# Mutating a minibinder against alkylmercury lyase

The target was alkylmercury lyase from Actinomycetes.

Target sequence: MGSGLSPRYFRGHVERVWRMRVEFLSSEACRNAPAVRRLLDDCLAEADIEVQVVERLGAFRSPSVLVDGIDVVQPGDAISGDACRLDLPTREQILAALTNAMRGLGDA

Starting binder sequence: DEEILRNFVNIMRRQAKKAIRLARKMGFSEEDIKDIMRDLFEVAIENLLEIKKEYGFSDEKIREAFEKLRKIFGVDPEEAERILKKLSQ

Here is the predicted structure of the unmutated complex.
């Protein structure tokens, strides 16, 4: 059913998954942060992705999930501010970001 | 903390075994698998060095994880040192 994979294609795919950087930014006062952190774990498990999540606690727009440095909620915009956000990362946004990262940059 | 390094090495061990299993199922030669493992080792060391920077681990702790990763990926000690030196510049 699937097409055959060359060693170069297989190597490239695995390297993209292994190079994926997943960061979780939070501030201590933001009540929604724990729920979003658990959602991130659920999404990683659903996507069958095992990575070390880099957790950052401090003066951040919180909670934020970054995949390869890009906010899953607003992929075209730089993360700014340090307030508790109301536009929380959703399951769909997190999964889409993970899937796009697994496919590699520029392949749409 | 040391749990982060241990968790990272365990993730790499599981992922390396998965990659080998899949490559064999796809019919890659053992020579291709060896080349793939060397390339993946380099990626693992890049990630290890980023973890060192992010969490401030000592060279000694990083060296311990490096040696575990070398064995997991089956990379000769001399080649592994060349890769580490290249990535540390």
């Amino acid at each position: 059913m699937g097409s055959g994979l060359s060693p170069r294609y297989f190597r490239g795919h695995v390297e993209r998954v292994w190079r994926m950087r997943v960061e979780f930014l939070s501030s201590e006062a933001c009540r929604n942060a724990p729920a979003v952190r658990r959602l991130l774990d659920d999404c990683l498990a659903e996507a069958d992705i095992e990575v070390q999540v880099v957790e950052r606690l401090g003066a951040f727009r919180s909670p934020s999930v970054l995949v390869d440095g890009i906010d899953v909620v607003q992929p075209g915009d730089a993360i700014s501010g340090d307030a508790c956000r109301l536009d929380l990362p959703t399951r769909e946004q997190i999964l889409a970001a993970l899937t796009n990262a697994m496919r590699g940059l520029g392949d749409a | 903390d040391e749990e982060i390094l241990r968790n990272f090495v365990n993730i790499m061990r599981r992922q390396a075994k998965k990659a080998i299993r899949l490559a064999r199922k796809m019919g890659f030669s053992e020579e291709d698998i060896k080349d793939i493992m060397r390339d993946l080792f380099e990626v693992a060391i890049e990630n290890l060095l980023e973890i060192k920077k992010e969490y401030g681990f000592s060279d000694e702790k990083i060296r311990e994880a490096f040696e575990k990763l070398r064995k997991i990926f089956g990379v000769d000690p001399e080649e592994a040192e060349r890769i580490l030196k290249k990535l540390s510049q």

Every structure described here, and every gain, loss or lack of change, was computed rather than measured.

## Glu50Asp

Glu50Asp, in the binder's second helix, performed on a par with the starting design in silico. The glutamate had only grazed target Arg21, and the shorter aspartate made no lasting contact, so there was probably little to lose. The starting sequence remained the working design.

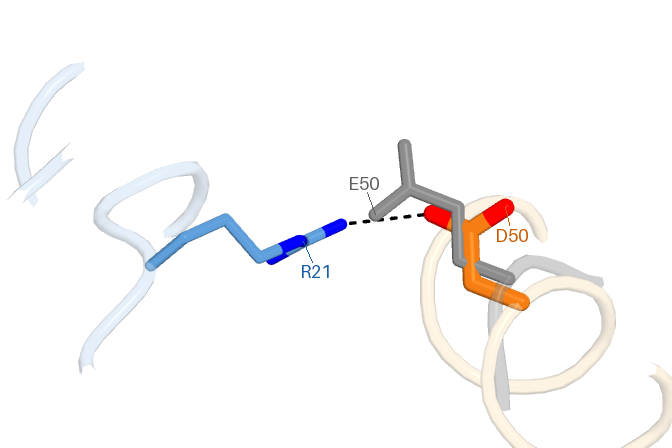
Binder Glu50Asp near target Arg21, with the old side chain in gray, the new one in orange and the target in blue. Throughout, dashed lines are the polar contacts of just the one model drawn; the text counts only contacts that most of the models share.

## Asp39Glu

Lengthening a second-helix acid with Asp39Glu made no appreciable difference in silico, and the mutation was not kept. Both acids formed a salt bridge with target Arg11. Glutamate also rested against that arginine and avoided aspartate's close approach to the like-charged target Glu15, but this brought no evident benefit.

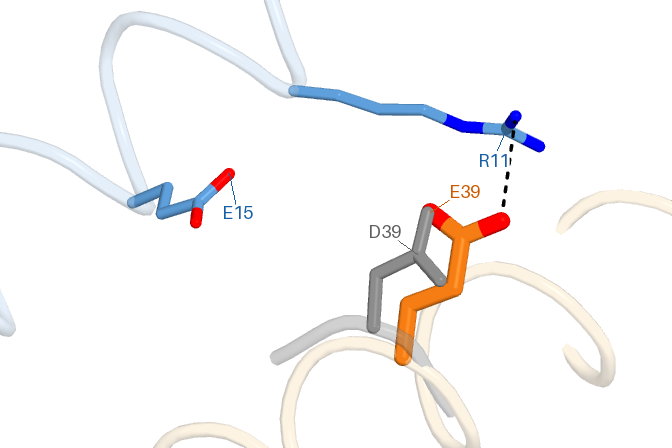
Binder Asp39Glu with target Arg11 and Glu15.

## Ile4Glu+Met26His+Val43Ala

The variant Ile4Glu+Met26His+Val43Ala underperformed the working design in silico and was dropped. Binder Ile4 had lain against target Gln52, Met26 against target Leu5 and Phe10, and Val43 against target Glu15, Trp18 and Arg19. The variant could not be placed reliably on the target, so its contacts were unknown. Each mutation reduced nonpolar surface, a plausible cause, but none could be blamed individually.

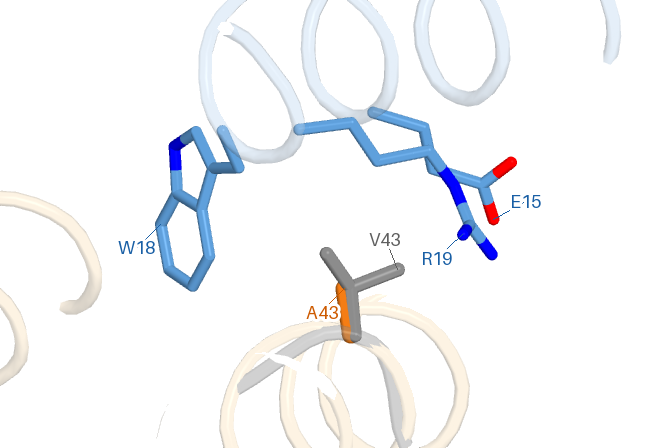
Binder Val43Ala, overlaid on the earlier design's pose, with target Glu15, Trp18 and Arg19.

## Met26Leu

With Met26Leu in its first helix, the binder roughly matched the working design in silico, so methionine stayed. Methionine had touched target Leu5 and Phe10, whereas the shorter, branched leucine reached only Phe10. The contact with Leu5 therefore seemed dispensable.

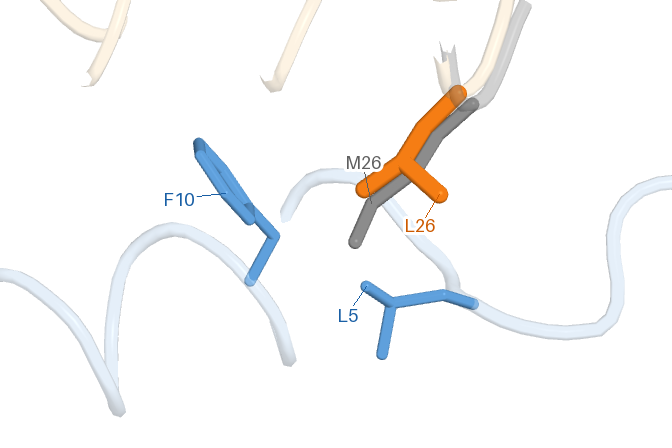
Binder Met26Leu beside target Leu5 and Phe10.

## Ile11Asn

Ile11Asn, also in the first helix, underperformed in silico and was set aside. Isoleucine had packed against target Glu50 and Val51, while the asparagine variant had no dependable modelled placement. Asparagine is similar in size but carries a polar amide that is costly to shield from water, which suggested that this site preferred hydrocarbon.

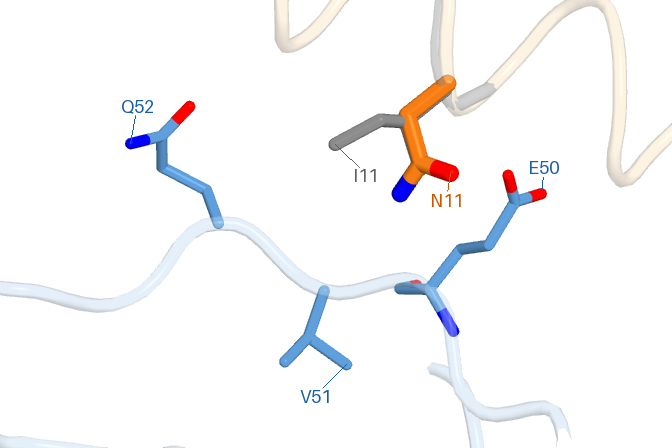
Binder Ile11Asn, superimposed on the earlier design's pose, with target Glu50, Val51 and Gln52.

## Glu50Trp

Glu50Trp outperformed the working design in silico by a wide margin and replaced it. Where the binder's glutamate had merely brushed target Arg21, tryptophan lay against target Arg21, Glu23 and Val54. Binder Tyr55 also gained packing against target Val54 and a hydrogen bond to the backbone of target Glu55.

A broad indole ring can cover both a valine and the carbon stems of charged side chains. It probably engaged a patch on the target's strands that neither glutamate nor aspartate could use.

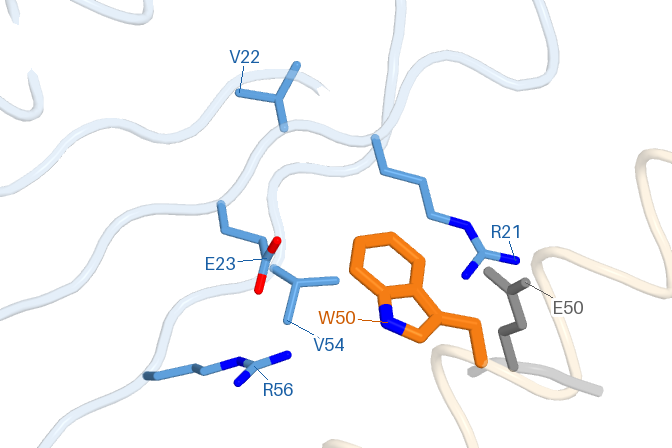
Binder Glu50Trp with target Arg21, Val22, Glu23, Val54 and Arg56.

## Gln15Asn

Shortening a first-helix amide with Gln15Asn gave a variant that outperformed in silico and became the working design, with Trp50 retained. Both amides packed against target Trp18, but glutamine's hydrogen bond to target Glu50 gave way to one directed at that residue's backbone. Binder Asp32 also came to rest on target Pro7. A shorter side chain has less freedom to lose on binding, which may have favored the new arrangement.

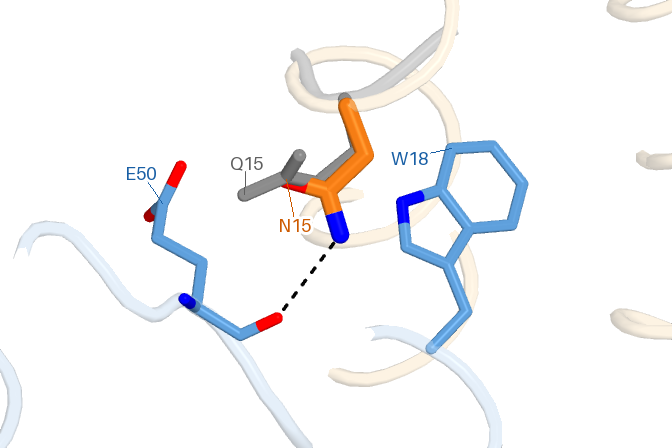
Binder Gln15Asn with target Trp18 and Glu50.

## Ala23Gly+Asp39Glu+Glu54Asp

Together, Ala23Gly+Asp39Glu+Glu54Asp underperformed heavily in silico and were discarded. Binder Gly23 kept little of alanine's contact with target Phe10, and Glu39 lost the packing and salt bridge with target Arg11 while staying near target Glu15. Binder Asp54 preserved the contacts with target Val54 and Arg56 and added a salt bridge to target Arg21.

Meanwhile, binder Trp50 came away from target Glu23 and Val54, and binder Tyr55 also left Val54. This lost packing, perhaps with glycine's tendency to loosen a helix, may have outweighed the extra salt bridge, although the mutations' effects could not be separated.

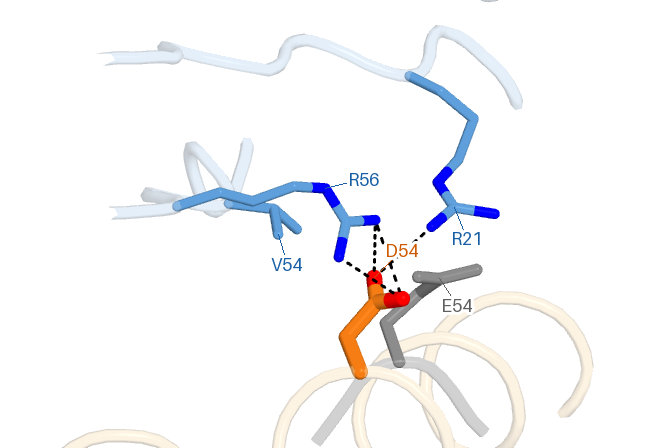
Binder Glu54Asp with target Arg21, Val54 and Arg56.

## Lys18Arg

Lys18Arg was essentially neutral in silico and was not adopted. Arginine maintained the first helix's salt bridge to target Asp48 and added a hydrogen bond to its backbone, while binder Asp32 lost its packing against target Pro7. Either positive side chain appeared adequate here.

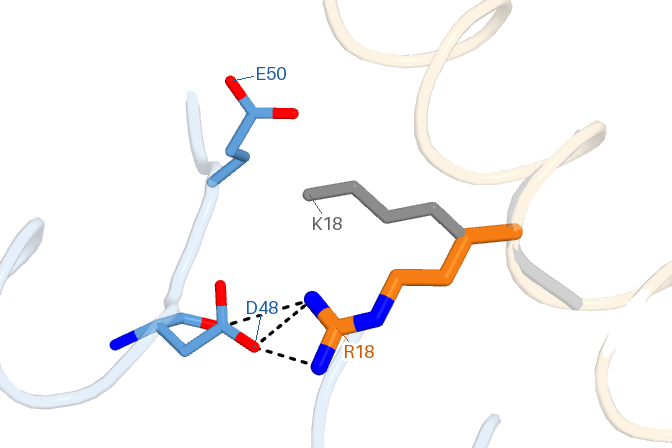
Binder Lys18Arg near target Asp48 and Glu50.

## Ile11Ala

The Ile11Ala variant greatly underperformed the working design in silico, so isoleucine was retained. It had spanned target Glu50, Val51 and Gln52, whereas alanine scarcely reached Glu50. Binder Ile4 and Asn7 also lost their contacts with target Gln52. Taken with Ile11Asn, this suggested that the position needed both bulk and nonpolar character.

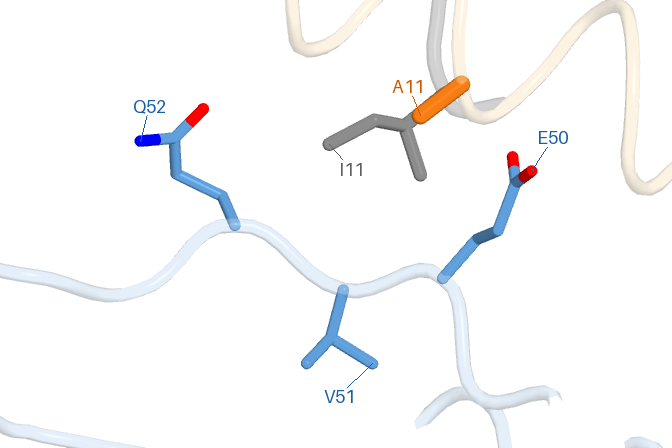
Binder Ile11Ala with target Glu50, Val51 and Gln52.

## Trp50Glu

The reversion Trp50Glu underperformed sharply in silico, and tryptophan stayed. Glutamate found no stable partner to replace the ring's packing against target Arg21, Glu23 and Val54. Binder Tyr55 also lost its packing with target Val54, as did binder Ile4 with target Gln52. The tryptophan evidently still mattered with Asn15 in place.

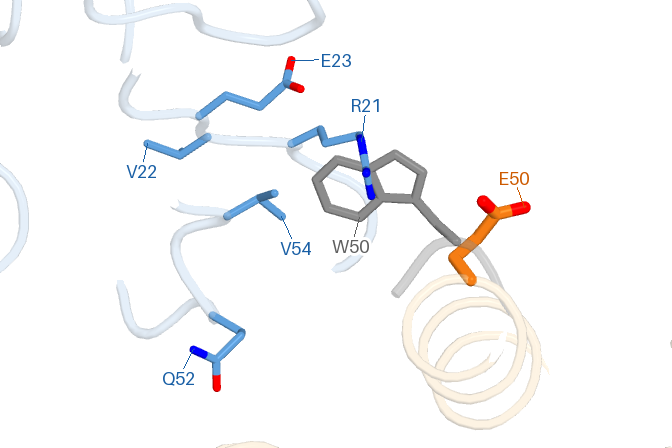
Binder Trp50Glu with target Arg21, Val22, Glu23, Gln52 and Val54.

## Phe28Met+Asp32Asn+Tyr55Gln

Phe28Met+Asp32Asn+Tyr55Gln came out about level with the working design in silico and was not carried forward. In the binder's loop, Met28 kept phenylalanine's contacts with target Pro7 and Phe10 but not Ser6. Binder Asn32 only skimmed target Pro7, and Gln55 made just glancing contact with target Val54 and Glu55. The thinner contacts did not explain the unchanged outcome, though it hinted that the benefit of Trp50 depended little on Tyr55.

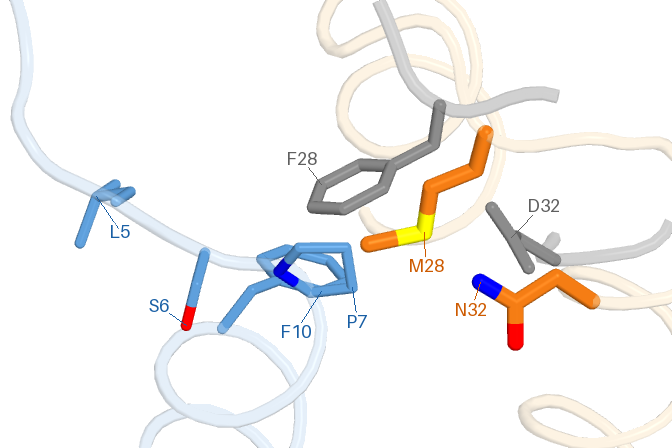
Binder Phe28Met+Asp32Asn with target Leu5, Ser6, Pro7 and Phe10.

## Asn7His+Val43Asn+Glu54Trp

In silico, Asn7His+Val43Asn+Glu54Trp underperformed, leaving the working design unchanged. Binder His7 lacked asparagine's hydrogen bond to target Gln52. Binder Asn43 still touched target Arg19 but gave up valine's contacts with target Glu15 and Trp18. Binder Trp54 stayed against target Val54 and traded the salt bridge with target Arg56 for packing.

Elsewhere, binder Asn47 gained a hydrogen bond to target Arg21, and binder Asp39 stopped packing against target Arg11. Losing nonpolar cover over target Trp18 was a plausible cause, but Val43 was never mutated alone.

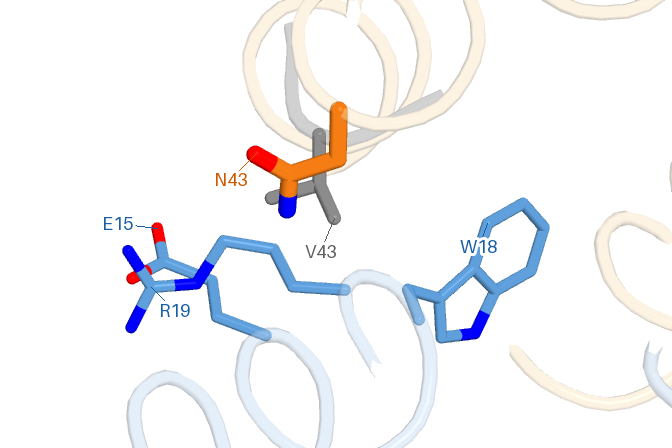
Binder Val43Asn with target Glu15, Trp18 and Arg19.

## Glu54Phe

Glu54Phe left performance in silico about where it was, and glutamate was kept. Phenylalanine retained the contact with target Val54 and lay against target Arg56 in place of the salt bridge. Aromatic rings can interact favorably with arginine, so one interaction may have compensated for the other.

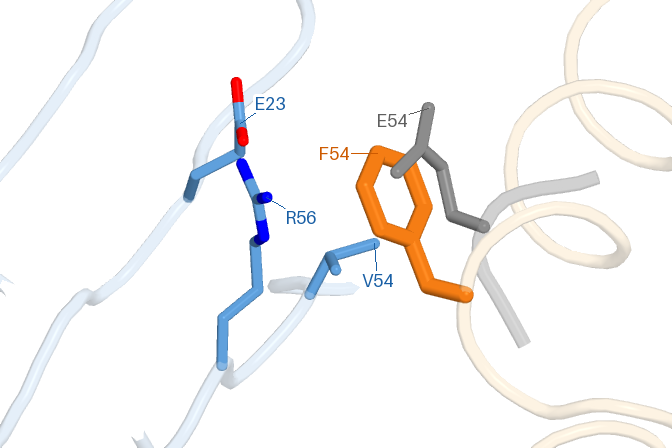
Binder Glu54Phe with target Glu23, Val54 and Arg56.

## Asn7Glu+Ala19Val+Met26Tyr

The first-helix combination Asn7Glu+Ala19Val+Met26Tyr outperformed in silico, and all three mutations entered the working design. Binder Ala19 had hardly reached target Phe10, but valine nestled against target Phe10, Val14 and Trp18. Binder Tyr26 kept methionine's contacts with target Leu5 and Phe10. Target Gln52 lost both its hydrogen bond from binder position 7 and its packing with binder Ile4.

Better filling of the target helix's nonpolar face by Val19 was a reasonable explanation, although no variant isolated it.

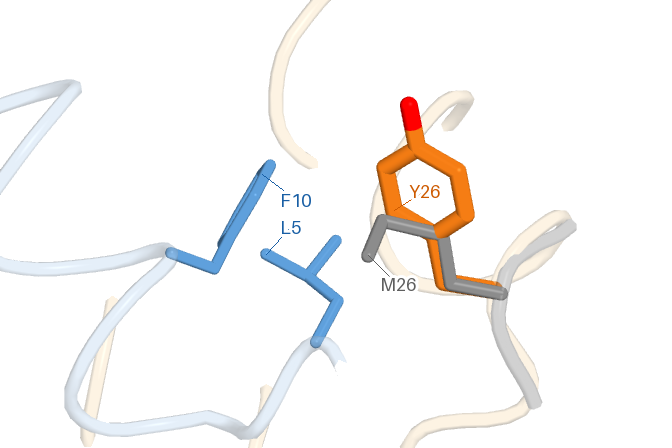
Binder Met26Tyr beside target Leu5 and Phe10.

## Ile4Lys+Phe8His+Phe66His

Ile4Lys+Phe8His+Phe66His performed much like the working design in silico and was not retained. Binder Lys4 exchanged a faint contact with target Gln52 for a salt bridge to target Glu55. Binder His8 preserved a backbone hydrogen bond to target Gln52, and third-helix position 66 had no persistent target contact before or after. Binder Glu7 gained packing and a hydrogen bond with target Gln52, while binder Ala23 lost its packing against target Phe10. These shifts may have been minor or may have cancelled out.

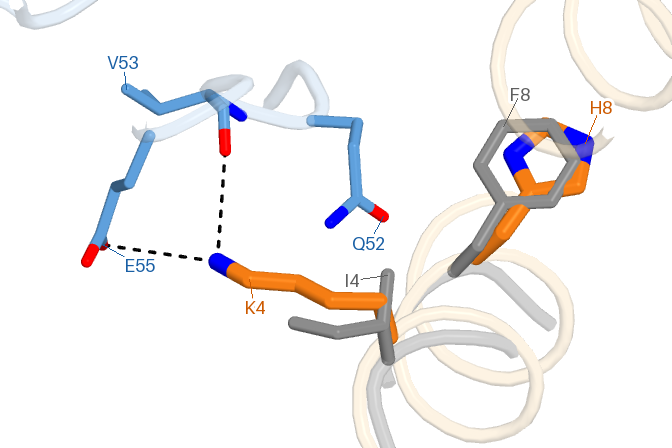
Binder Ile4Lys+Phe8His with target Gln52, Val53 and Glu55.

## Asn7Glu+Gln15Asn+Ala19Val+Met26Tyr+Glu50Trp

The best design overall carried these five mutations. It far outperformed the starting design in silico, and its interface was predicted with confidence.

Final binder sequence: DEEILREFVNIMRRNAKKVIRLARKYGFSEEDIKDIMRDLFEVAIENLLWIKKEYGFSDEKIREAFEKLRKIFGVDPEEAERILKKLSQ

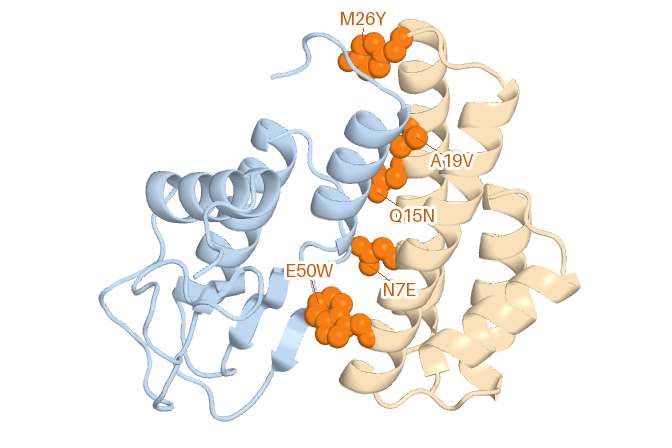
The whole final complex, with the target in pale blue, the binder in pale orange and the mutated side chains as orange spheres.

## What the target wanted from a binder

The predictions most clearly favored a large aromatic at binder position 50, covering target Arg21, Glu23 and Val54, and a bulky nonpolar residue at position 11, against target Glu50 to Gln52. At binder position 15 they preferred a short amide that reached the backbone of target Glu50.

They also appeared to favor nonpolar cover over target Phe10, Val14 and Trp18, including binder Val19 and Val43, though that evidence came from combined mutations. Other binder sites were more tolerant, accepting lysine or arginine at 18, methionine or leucine at 26, either acid at 39 as a lone change, and glutamate or phenylalanine at 54.

The predictions disfavored a small or polar residue at binder position 11 and an acid in place of Trp50. Less certainly, they argued against glycine at 23, aspartate at 54, and alanine or asparagine at 43. Overall, they favored preserving close nonpolar packing over adding salt bridges.